Scientist: A leucine juts from a helix of our target, beside a row of hydrophobic strand residues. The target is the N-terminal region of a bifunctional DNA primase/polymerase from Hyphomicrobiales.

Its sequence is: MVDPKHIFGDFAPLYRTAGFWPRPVRLGSKACPIKKWNLPDPEWKLGELDDWLEQFGHCGIGLVLGSPFSDGTKLAAVDIDRDDYVRVTQALLRNPVCGRIGAKGIAYLVRLRGDGKYRALKVKGEGGAKIGEILCDNRFLVLPHSIHPDTNKPYRWVGRPLLEVDYRELPTIEA

The starting minibinder is: MSKPDFINLFFILIKPSNPEDRREFDELKDRAKDASPEEKDALFRALIDVLERSGMPDQAEAVREALEALD

Computed backbone of the complex, before any changes:
Amino acid sequence: MVDPKHIFGDFAPLYRTAGFWPRPVRLGSKACPIKKWNLPDPEWKLGELDDWLEQFGHCGIGLVLGSPFSDGTKLAAVDIDRDDYVRVTQALLRNPVCGRIGAKGIAYLVRLRGDGKYRALKVKGEGGAKIGEILCDNRFLVLPHSIHPDTNKPYRWVGRPLLEVDYRELPTIEA
Amino acid sequence: MSKPDFINLFFILIKPSNPEDRREFDELKDRAKDASPEEKDALFRALIDVLERSGMPDQAEAVREALEALD
């Protein structure tokens, strides 16, 4: 059972234990209140998480992407902002086991091998329109069950929640 | 979505990891940009074959199925 008033407080320790880099998400926004939030979590900063749990336990939750997996890949997201490109992305990624939706589109969780730098997804048939992004190093993804600021409804998992997925089930993409 | 937009997403999202296969894949992509429709069909089959030889048979099948659905 999810406590909507304690999302960060309840989930952040679980994500940290799994090797992810959790951050609070300020209520009514997509923003993290932490200075330099986009830096990786060093192992010796466990005390900072305790401080964040006290101060921001009521907040939503997100992850800084680029956290490593044992196979040399990194946690990344293929974030599609347009509903009309969701089905093709699902097919190209071969029905990903884990996705997250907010207002529209979807972000699929993936393993990225190689350089995690930001990449915009643009389509030439619409004059170079941006339809989404590949997010990894130093980028941020808001996760369920945070409240989306535009809809005032929770972000939702599609498929299985990330904490319930063995990382080896995530599709791999190359940089 | 249009077939050209699908092809653009394919080229962005699906790439071999092996450097030799990646190089072959990129060369085939470059040839496909200006190829005739008949040449494009052969080049896409070659791209899919590189994916299969590179240890990506599930993604090769997904691309094949998606291209058939757009026809």
């Amino acid at each position: 059972m999810v406590d909507p008033k304690h999302i960060f407080g309840d989930f952040a320790p679980l994500y940290r234990t799994a090797g992810f880099w959790p951050r609070p998400v300020r209520l009514g926004s997509k923003a993290c209140p932490i200075k330099k939030w986009n830096l990786p979590d060093p192992e010796w900063k466990l005390g900072e998480l305790d401080d964040w749990l006290e101060q921001f336990g009521h907040c939503g939750i997100g992850l800084v992407l680029g956290s490593p997996f044992s196979d040399g890949t990194k946690l990344a997201a293929v974030d599609i902002d347009r509903d009309d490109y969701v089905r093709v992305t699902q097919a190209l990624l071969r029905n990903p086991v884990c996705g997250r939706i907010g207002a529209k589109g979807i972000a699929y969780l993936v393993r990225l091998r190689g350089d995690g730098k930001y990449r915009a997804l643009k389509v030439k048939g619409e004059g170079g329109a941006k339809i989404g992004e590949i997010l990894c190093d130093n980028r941020f993804l808001v996760l369920p069950h945070s409240i989306h600021p535009d809809t005032n409804k929770p972000y939702r998992w599609v498929g299985r929640p990330l904490l319930e997925v063995d990382y080896r089930e995530l599709p791999t993409i190359e940089a | 979505m249009s077939k050209p937009d699908f092809i653009n997403l394919f080229f962005i999202l699906i790439k071999p990891s092996n450097p030799e296969d990646r190089r072959e894949f990129d060369e085939l992509k470059d040839r496909a940009k200006d190829a005739s429709p008949e040449e494009k069909d052969a080049l896409f089959r070659a791209l899919i074959d590189v994916l299969e030889r590179s240890g990506m048979p599930d993604q090769a099948e997904a691309v094949r199925e998606a291209l058939e659905a757009l026809d």

Where do they meet?

Colleague: That leucine is the target's Leu92, and the binder's Phe6, Leu13 and Ile14 lie against it. The binder ends at residue 71, so every higher number belongs to the target. All the structures and outcomes we discuss are computed, with nothing measured.

Scientist: The first round puts phenylalanine in place of Ile12, which touches Leu121, and proline in place of Ser17, which grazes Glu174. What happens?

Colleague: The design ranks far better, and both mutations carry forward. The binder shifts: Phe12 meets Arg119, Ile134, Ile173 and Ala175, Leu13 gains Leu93, and Pro17 has no lasting contact. Broader hydrophobic packing may help, but so may proline stiffening its loop.

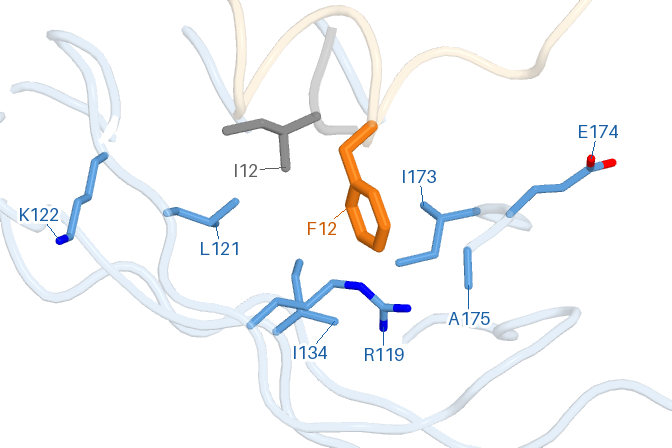
Phenylalanine (orange) in place of Ile12 (gray), with target residues including Leu121, Ile134 and Ile173 in blue. The close-ups each come from a single predicted structure, whose polar contacts are dashed; the text follows the consensus of the predictions, so the two can differ.

Scientist: What about aspartate in place of Phe6, which now only brushes Val123, and tyrosine in place of Phe12, with its new contacts?

Colleague: Predicted affinity is far lower than for the best design so far, which stays our base until something beats it. The variant cannot be placed reliably on the target. Both mutations bring polar groups near hydrophobic surface, a plausible cost.

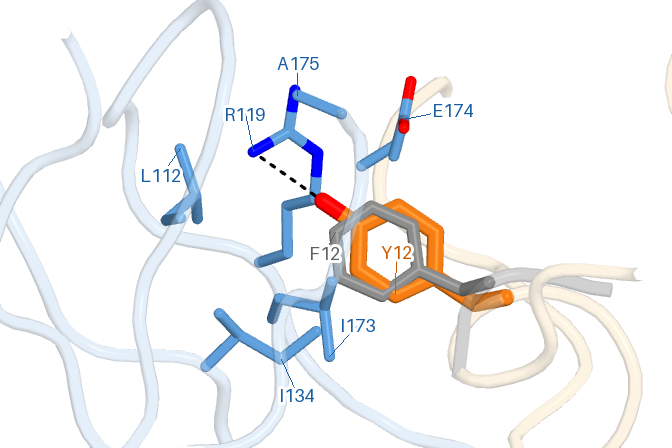
Tyrosine in place of Phe12, with the target's Arg119, Ile134 and Ile173.

Scientist: Next come glutamate in place of Asp5, tyrosine in place of Asn8 and asparagine in place of Leu70.

Colleague: Asp5 touches Val123, Asn8 hydrogen-bonds to the Lys122 backbone, and Leu70 rests on Tyr85 and Val88. This ranks far worse, with no dependable pose. Losing the hydrogen bond or the leucine's packing could be responsible.

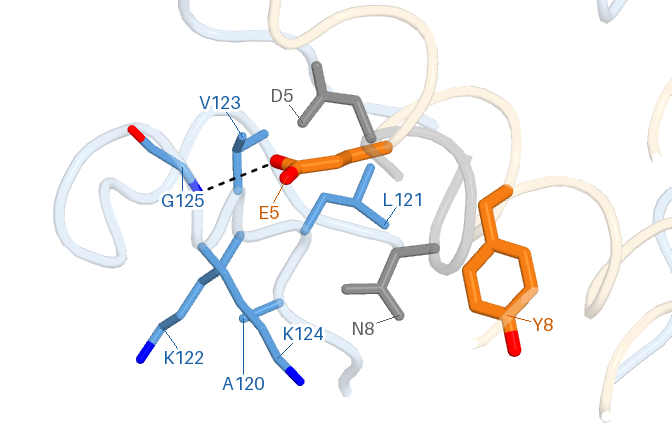
Glutamate in place of Asp5 and tyrosine in place of Asn8, with the target's Lys122 and Val123.

Scientist: And glutamate in place of Asp5 with arginine in place of Leu9?

Colleague: Asp5 lies on Val123, and Leu9 sits among Leu92, Leu121 and Ile131. Predicted affinity is much lower, and the placement is uncertain. Those hydrophobic neighbors probably offer nothing to compensate for burying arginine's charge.

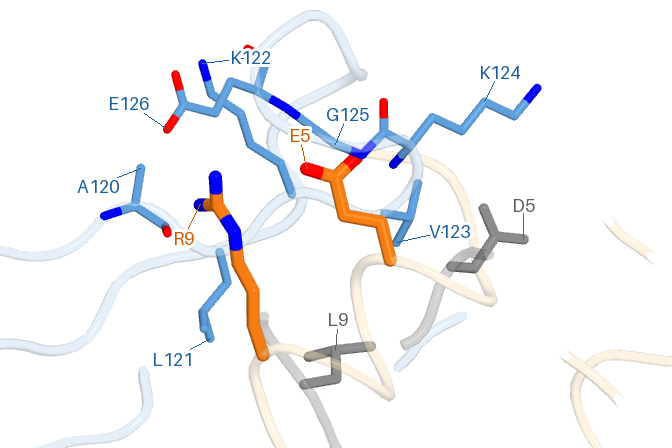
Arginine in place of Leu9 and glutamate in place of Asp5, overlaid on the earlier pose beside the target's Leu121 and Val123.

Scientist: Suppose we have valine in place of Pro4, tyrosine in place of Phe12 and lysine in place of Glu65.

Colleague: Pro4 has no regular partner, Phe12 lies by Ile134 and Ile173, and Glu65 skims Ala91. The combination ranks worse. Val4 reaches Lys124 and Lys65 stays free, while Tyr12 moves to Leu121 and hydrogen-bonds to the Lys122 backbone. Its hydroxyl may draw the ring away from the isoleucines.

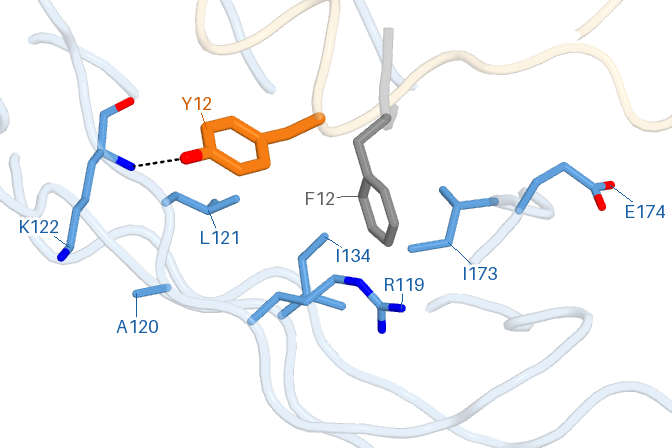
Tyrosine in place of Phe12, with the target's Leu121, Lys122 and Ile134.

Scientist: How do arginine in place of Leu13 and phenylalanine in place of Ile14 fare?

Colleague: Leu13 nestles against Val78, Leu92 and Leu93, while Ile14 just reaches Leu92. The pair ranks far worse and yields no trustworthy pose. I suspect the charge in Leu13's hydrophobic niche, though the added ring could contribute.

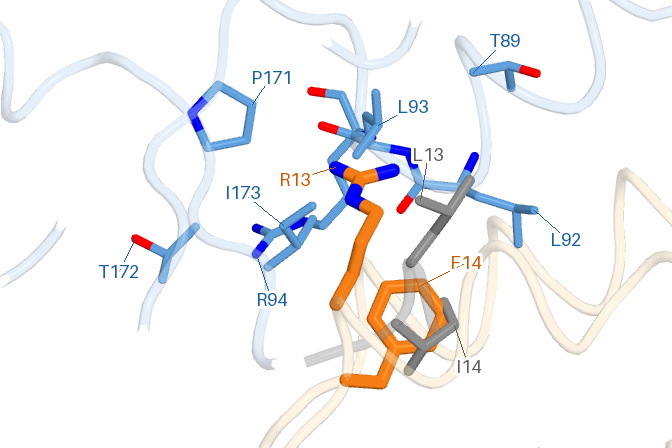
Arginine in place of Leu13 and phenylalanine in place of Ile14, overlaid on the earlier pose beside the target's Leu92 and Leu93.

Scientist: This round has glutamate in place of Asp5, glutamate in place of Asp34 and lysine in place of Gln59.

Colleague: Asp5 touches Val123, Gln59 touches Arg94, and Asp34 has no stable contact. Predicted affinity is lower. Glu5 hydrogen-bonds to Tyr85 and the Glu126 backbone, Lys59 to the Thr172 backbone, and Glu34 remains free. However, Glu5 nears the negative charge of Glu126, and Leu9 loses Leu121, which may outweigh the new bonds.

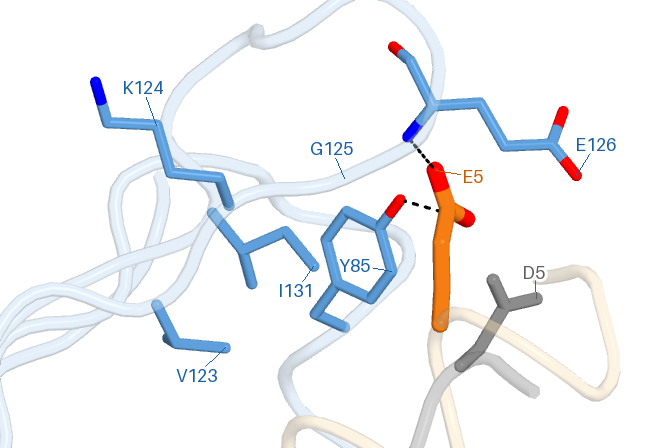
Glutamate in place of Asp5, with the target's Tyr85 and Glu126.

Scientist: What follows from leucine in place of Phe6, glutamate in place of Ala42 and glutamine in place of Met56?

Colleague: Of these, only Phe6 reaches the target, lightly, at Val123. The result ranks better, so all three are kept. Leu6 settles against Tyr85 and Val123, and Gln59 gains a hydrogen bond to the Leu92 backbone. Leucine may fit more easily than the rigid ring, although Glu42 and Gln56 could help without making contact.

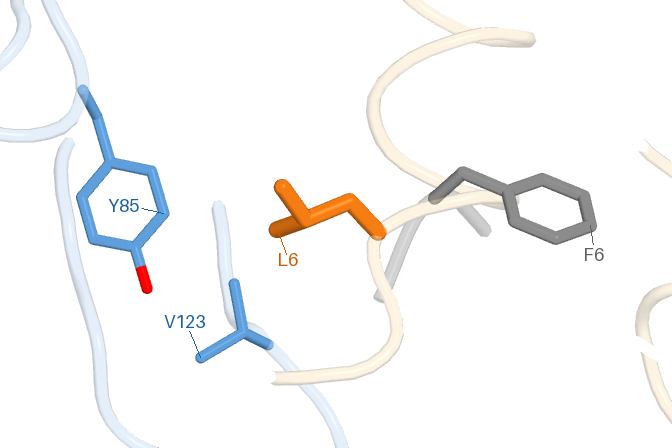
Leucine in place of Phe6, with the target's Tyr85 and Val123.

Scientist: Then lysine in place of Glu39, which is off the interface, and isoleucine in place of Ala69, which touches Arg87?

Colleague: Predicted affinity is higher, and both join the best design so far. Ile69, on the binder's fourth helix, keeps Arg87 and adds Val88, while Lys39 finds no partner. The longer hydrophobic reach is a likely explanation, though it is not isolated.

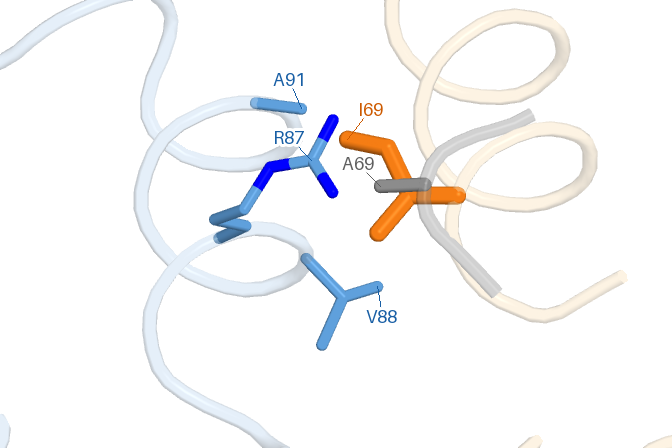
Isoleucine in place of Ala69, with the target's Arg87, Val88 and Ala91.

Scientist: Consider histidine in place of Leu6, proline in place of Phe10 and glutamate in place of Leu13.

Colleague: Leu6 contacts Val123, Phe10 contacts Leu92, and Leu13 lies among Val78, Thr89, Leu92 and Leu93. This design ranks far worse, and its pose is unresolved. Proline could disrupt the binder's first helix, while the other mutations make hydrophobic contacts polar.

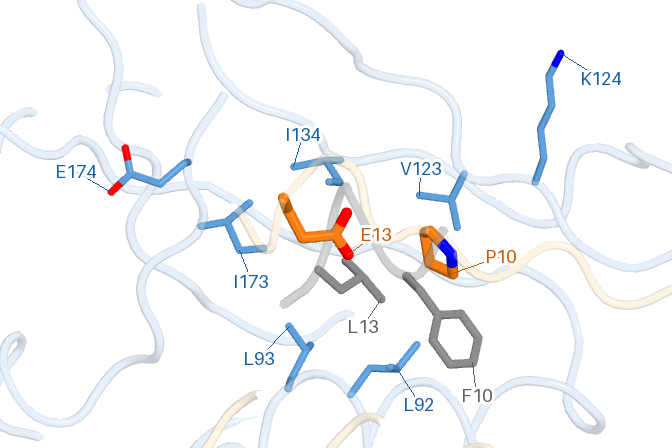
Glutamate in place of Leu13 and proline in place of Phe10, with the target's Leu92 and Leu93.

Scientist: What does tyrosine in place of Phe44 do? That residue is on the third helix, without a persistent target contact.

Colleague: It ranks better and is retained. Tyr44 also stays off the target, but the binder shifts: Pro4 gains Tyr85, Leu6 gains Val88, Asp5 approaches Glu126, and Leu9 leaves Leu121. The effect seems indirect, and the contacts do not explain it.

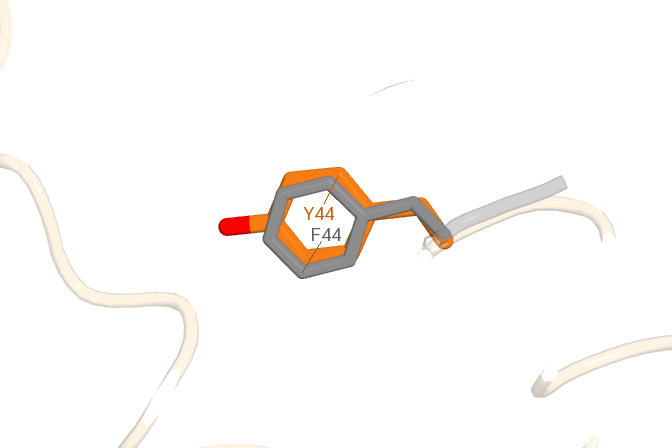
Tyrosine in place of Phe44, with no target residue near enough to show.

Scientist: Now take glutamine in place of Asp5, threonine in place of Ala66 and valine in place of Ile69.

Colleague: Asp5 is near Glu126, Ala66 lies against Leu92, and Ile69 covers Arg87 and Val88. Predicted affinity is far lower, with no reliable placement, despite the removal of a like-charge pairing. Threonine may crowd Leu92, and valine may give up some packing.

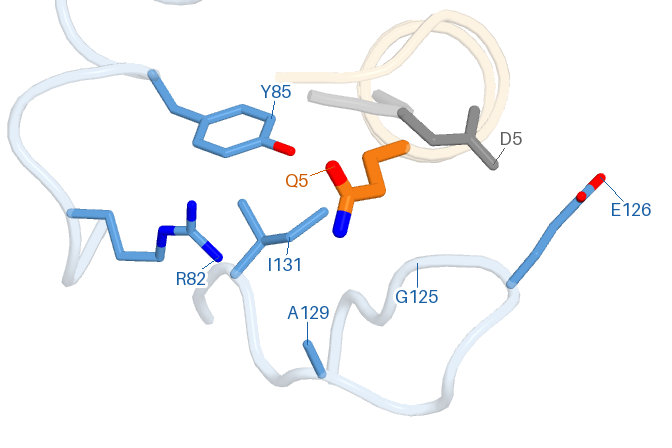
Glutamine in place of Asp5, with the target's Tyr85 and Glu126.

Scientist: How about aspartate in place of Leu9, which currently touches Leu92, Val123 and Ile131?

Colleague: That mutation alone ranks far worse. The binder moves, and Asp9 only grazes Leu121 and Lys122. Stripping water from a carboxylate is costly, so it probably cannot occupy the leucine's hydrophobic seat.

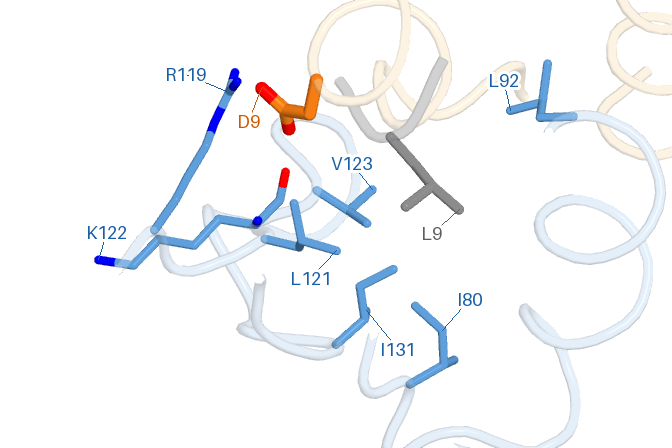
Aspartate in place of Leu9, with the target's Leu92, Val123 and Ile131.

Scientist: And tyrosine in place of Pro4, asparagine in place of Leu9 and methionine in place of Ala62?

Colleague: Pro4 rests on Tyr85, Leu9 fills that same seat, and Ala62 meets Leu92 and Arg94. Predicted affinity is much lower, and no clear pose emerges. Even an uncharged polar residue may be unsuitable at position 9, though the two bulkier replacements could also interfere.

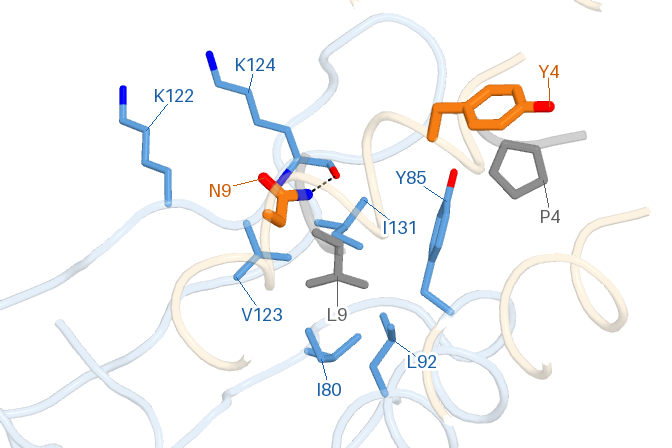
Asparagine in place of Leu9 and tyrosine in place of Pro4, with the target's Tyr85, Leu92 and Ile131.

Scientist: What comes of glutamate in place of Asn8, arginine in place of Leu9 and glutamine in place of Phe10?

Colleague: Asn8 hydrogen-bonds to the Lys124 backbone, Leu9 touches Leu92, Val123 and Ile131, and Phe10 covers Val88 and Leu92. The variant ranks far worse. In its altered pose, Glu8 is unengaged, Arg9 bonds to the Lys122 backbone, and Gln10 brushes Glu174. Phe11 arrives at Leu121 as Phe12 leaves, suggesting that the helix presents a different face once its hydrophobic one is disrupted.

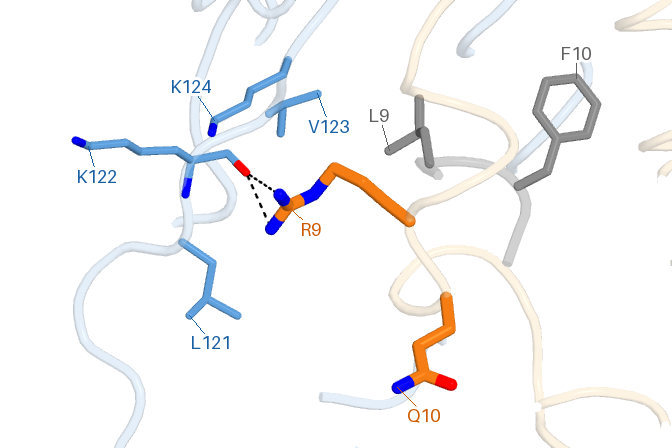
Arginine in place of Leu9 and glutamine in place of Phe10, with the old binder overlaid on the new pose beside the target's Lys122 and Val123.

Scientist: What about valine in place of Phe12, whose ring now lies on Leu121, Val123 and Ile134?

Colleague: Predicted affinity is essentially unchanged, and Phe12 stays. Val12 keeps only Leu121, but Asp5 forms a backbone hydrogen bond with Lys124 and escapes Glu126's charge, which may compensate. So the ring appears dispensable in this design, a caution against crediting it alone for the first round.

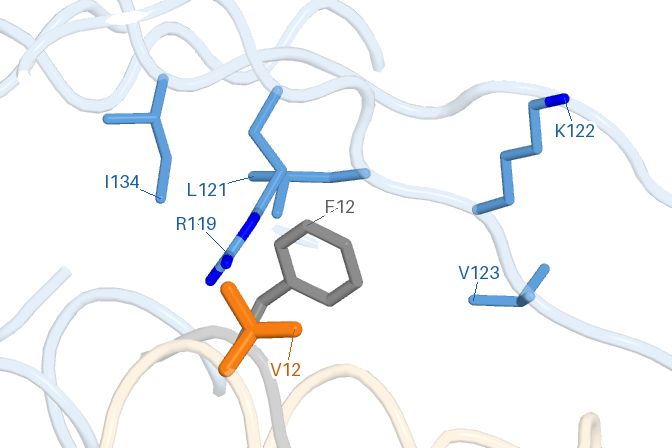
Valine in place of Phe12, with the target's Leu121, Val123 and Ile134.

Scientist: And glutamate in place of Asp5, near Glu126, with tyrosine in place of Ile69, on Arg87 and Val88?

Colleague: Together they rank far worse. Glu5 hydrogen-bonds to Tyr85 and touches Val123, but Tyr69 has no lasting contact, and the shifted binder loses packing from Pro4 and Leu6. Tyrosine may be too bulky here, although Glu5 could share the blame.

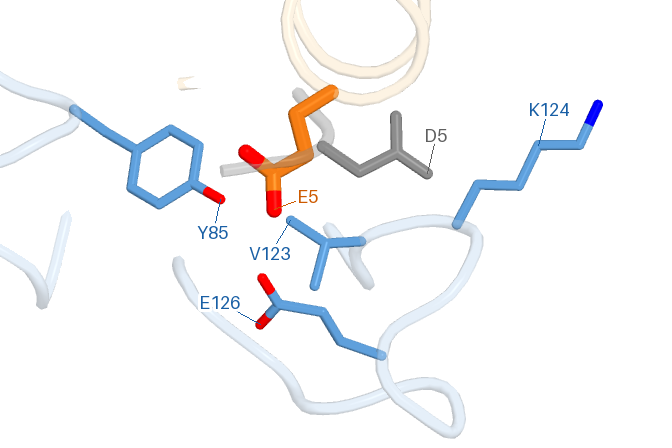
Glutamate in place of Asp5, with the target's Tyr85, Val123 and Glu126.

Scientist: Which design is best overall?

Colleague: The one that gains Tyr44, which ranks far better than the start and has a confidently predicted interface. It also carries Leu6, Phe12, Pro17, Lys39, Glu42, Gln56 and Ile69.

Its sequence is: MSKPDLINLFFFLIKPPNPEDRREFDELKDRAKDASPEKKDELYRALIDVLERSGQPDQAEAVREALEILD

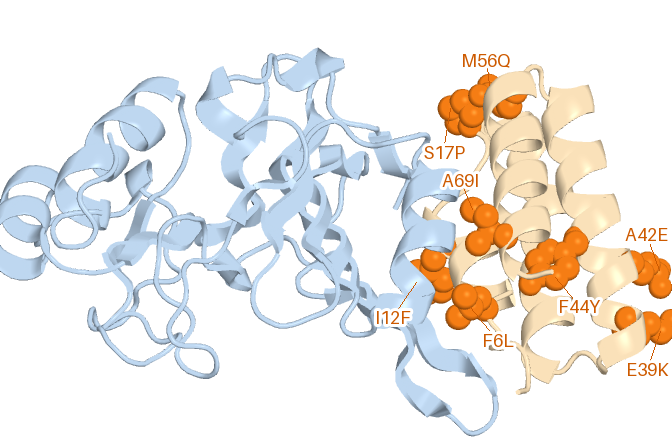
The final complex, with the target pale blue, the binder pale orange and side chains that differ from the start as orange spheres.

Scientist: So what does this target want from a binder?

Colleague: The predictions favor a hydrophobic face around the target's Leu92 and across the neighboring strands. Leucine at binder position 9 has the clearest support. Leu6, Phe10 and Leu13 extend that face, though their evidence comes from combined mutations. Position 12 accepts phenylalanine or valine, whereas designs with tyrosine there rank worse.

On the fourth helix, the favored design keeps small alanines at 62 and 66 against Leu92, with isoleucine at 69 reaching Val88. Around this core, Asn8 hydrogen-bonds to the target's backbone, and Arg22 and Asp58 form salt bridges with Glu174 and Arg94, respectively, though no round tests those bridges.

The predictions argue against polar or charged residues at 6, 9, 10 and 13, proline within the first helix, and probably extra bulk at 62 or 66 or a ring at 69. Every design replacing Asp5 also ranks worse, always alongside other mutations. Above all, they favor preserving the hydrophobic packing over trading it for new hydrogen bonds.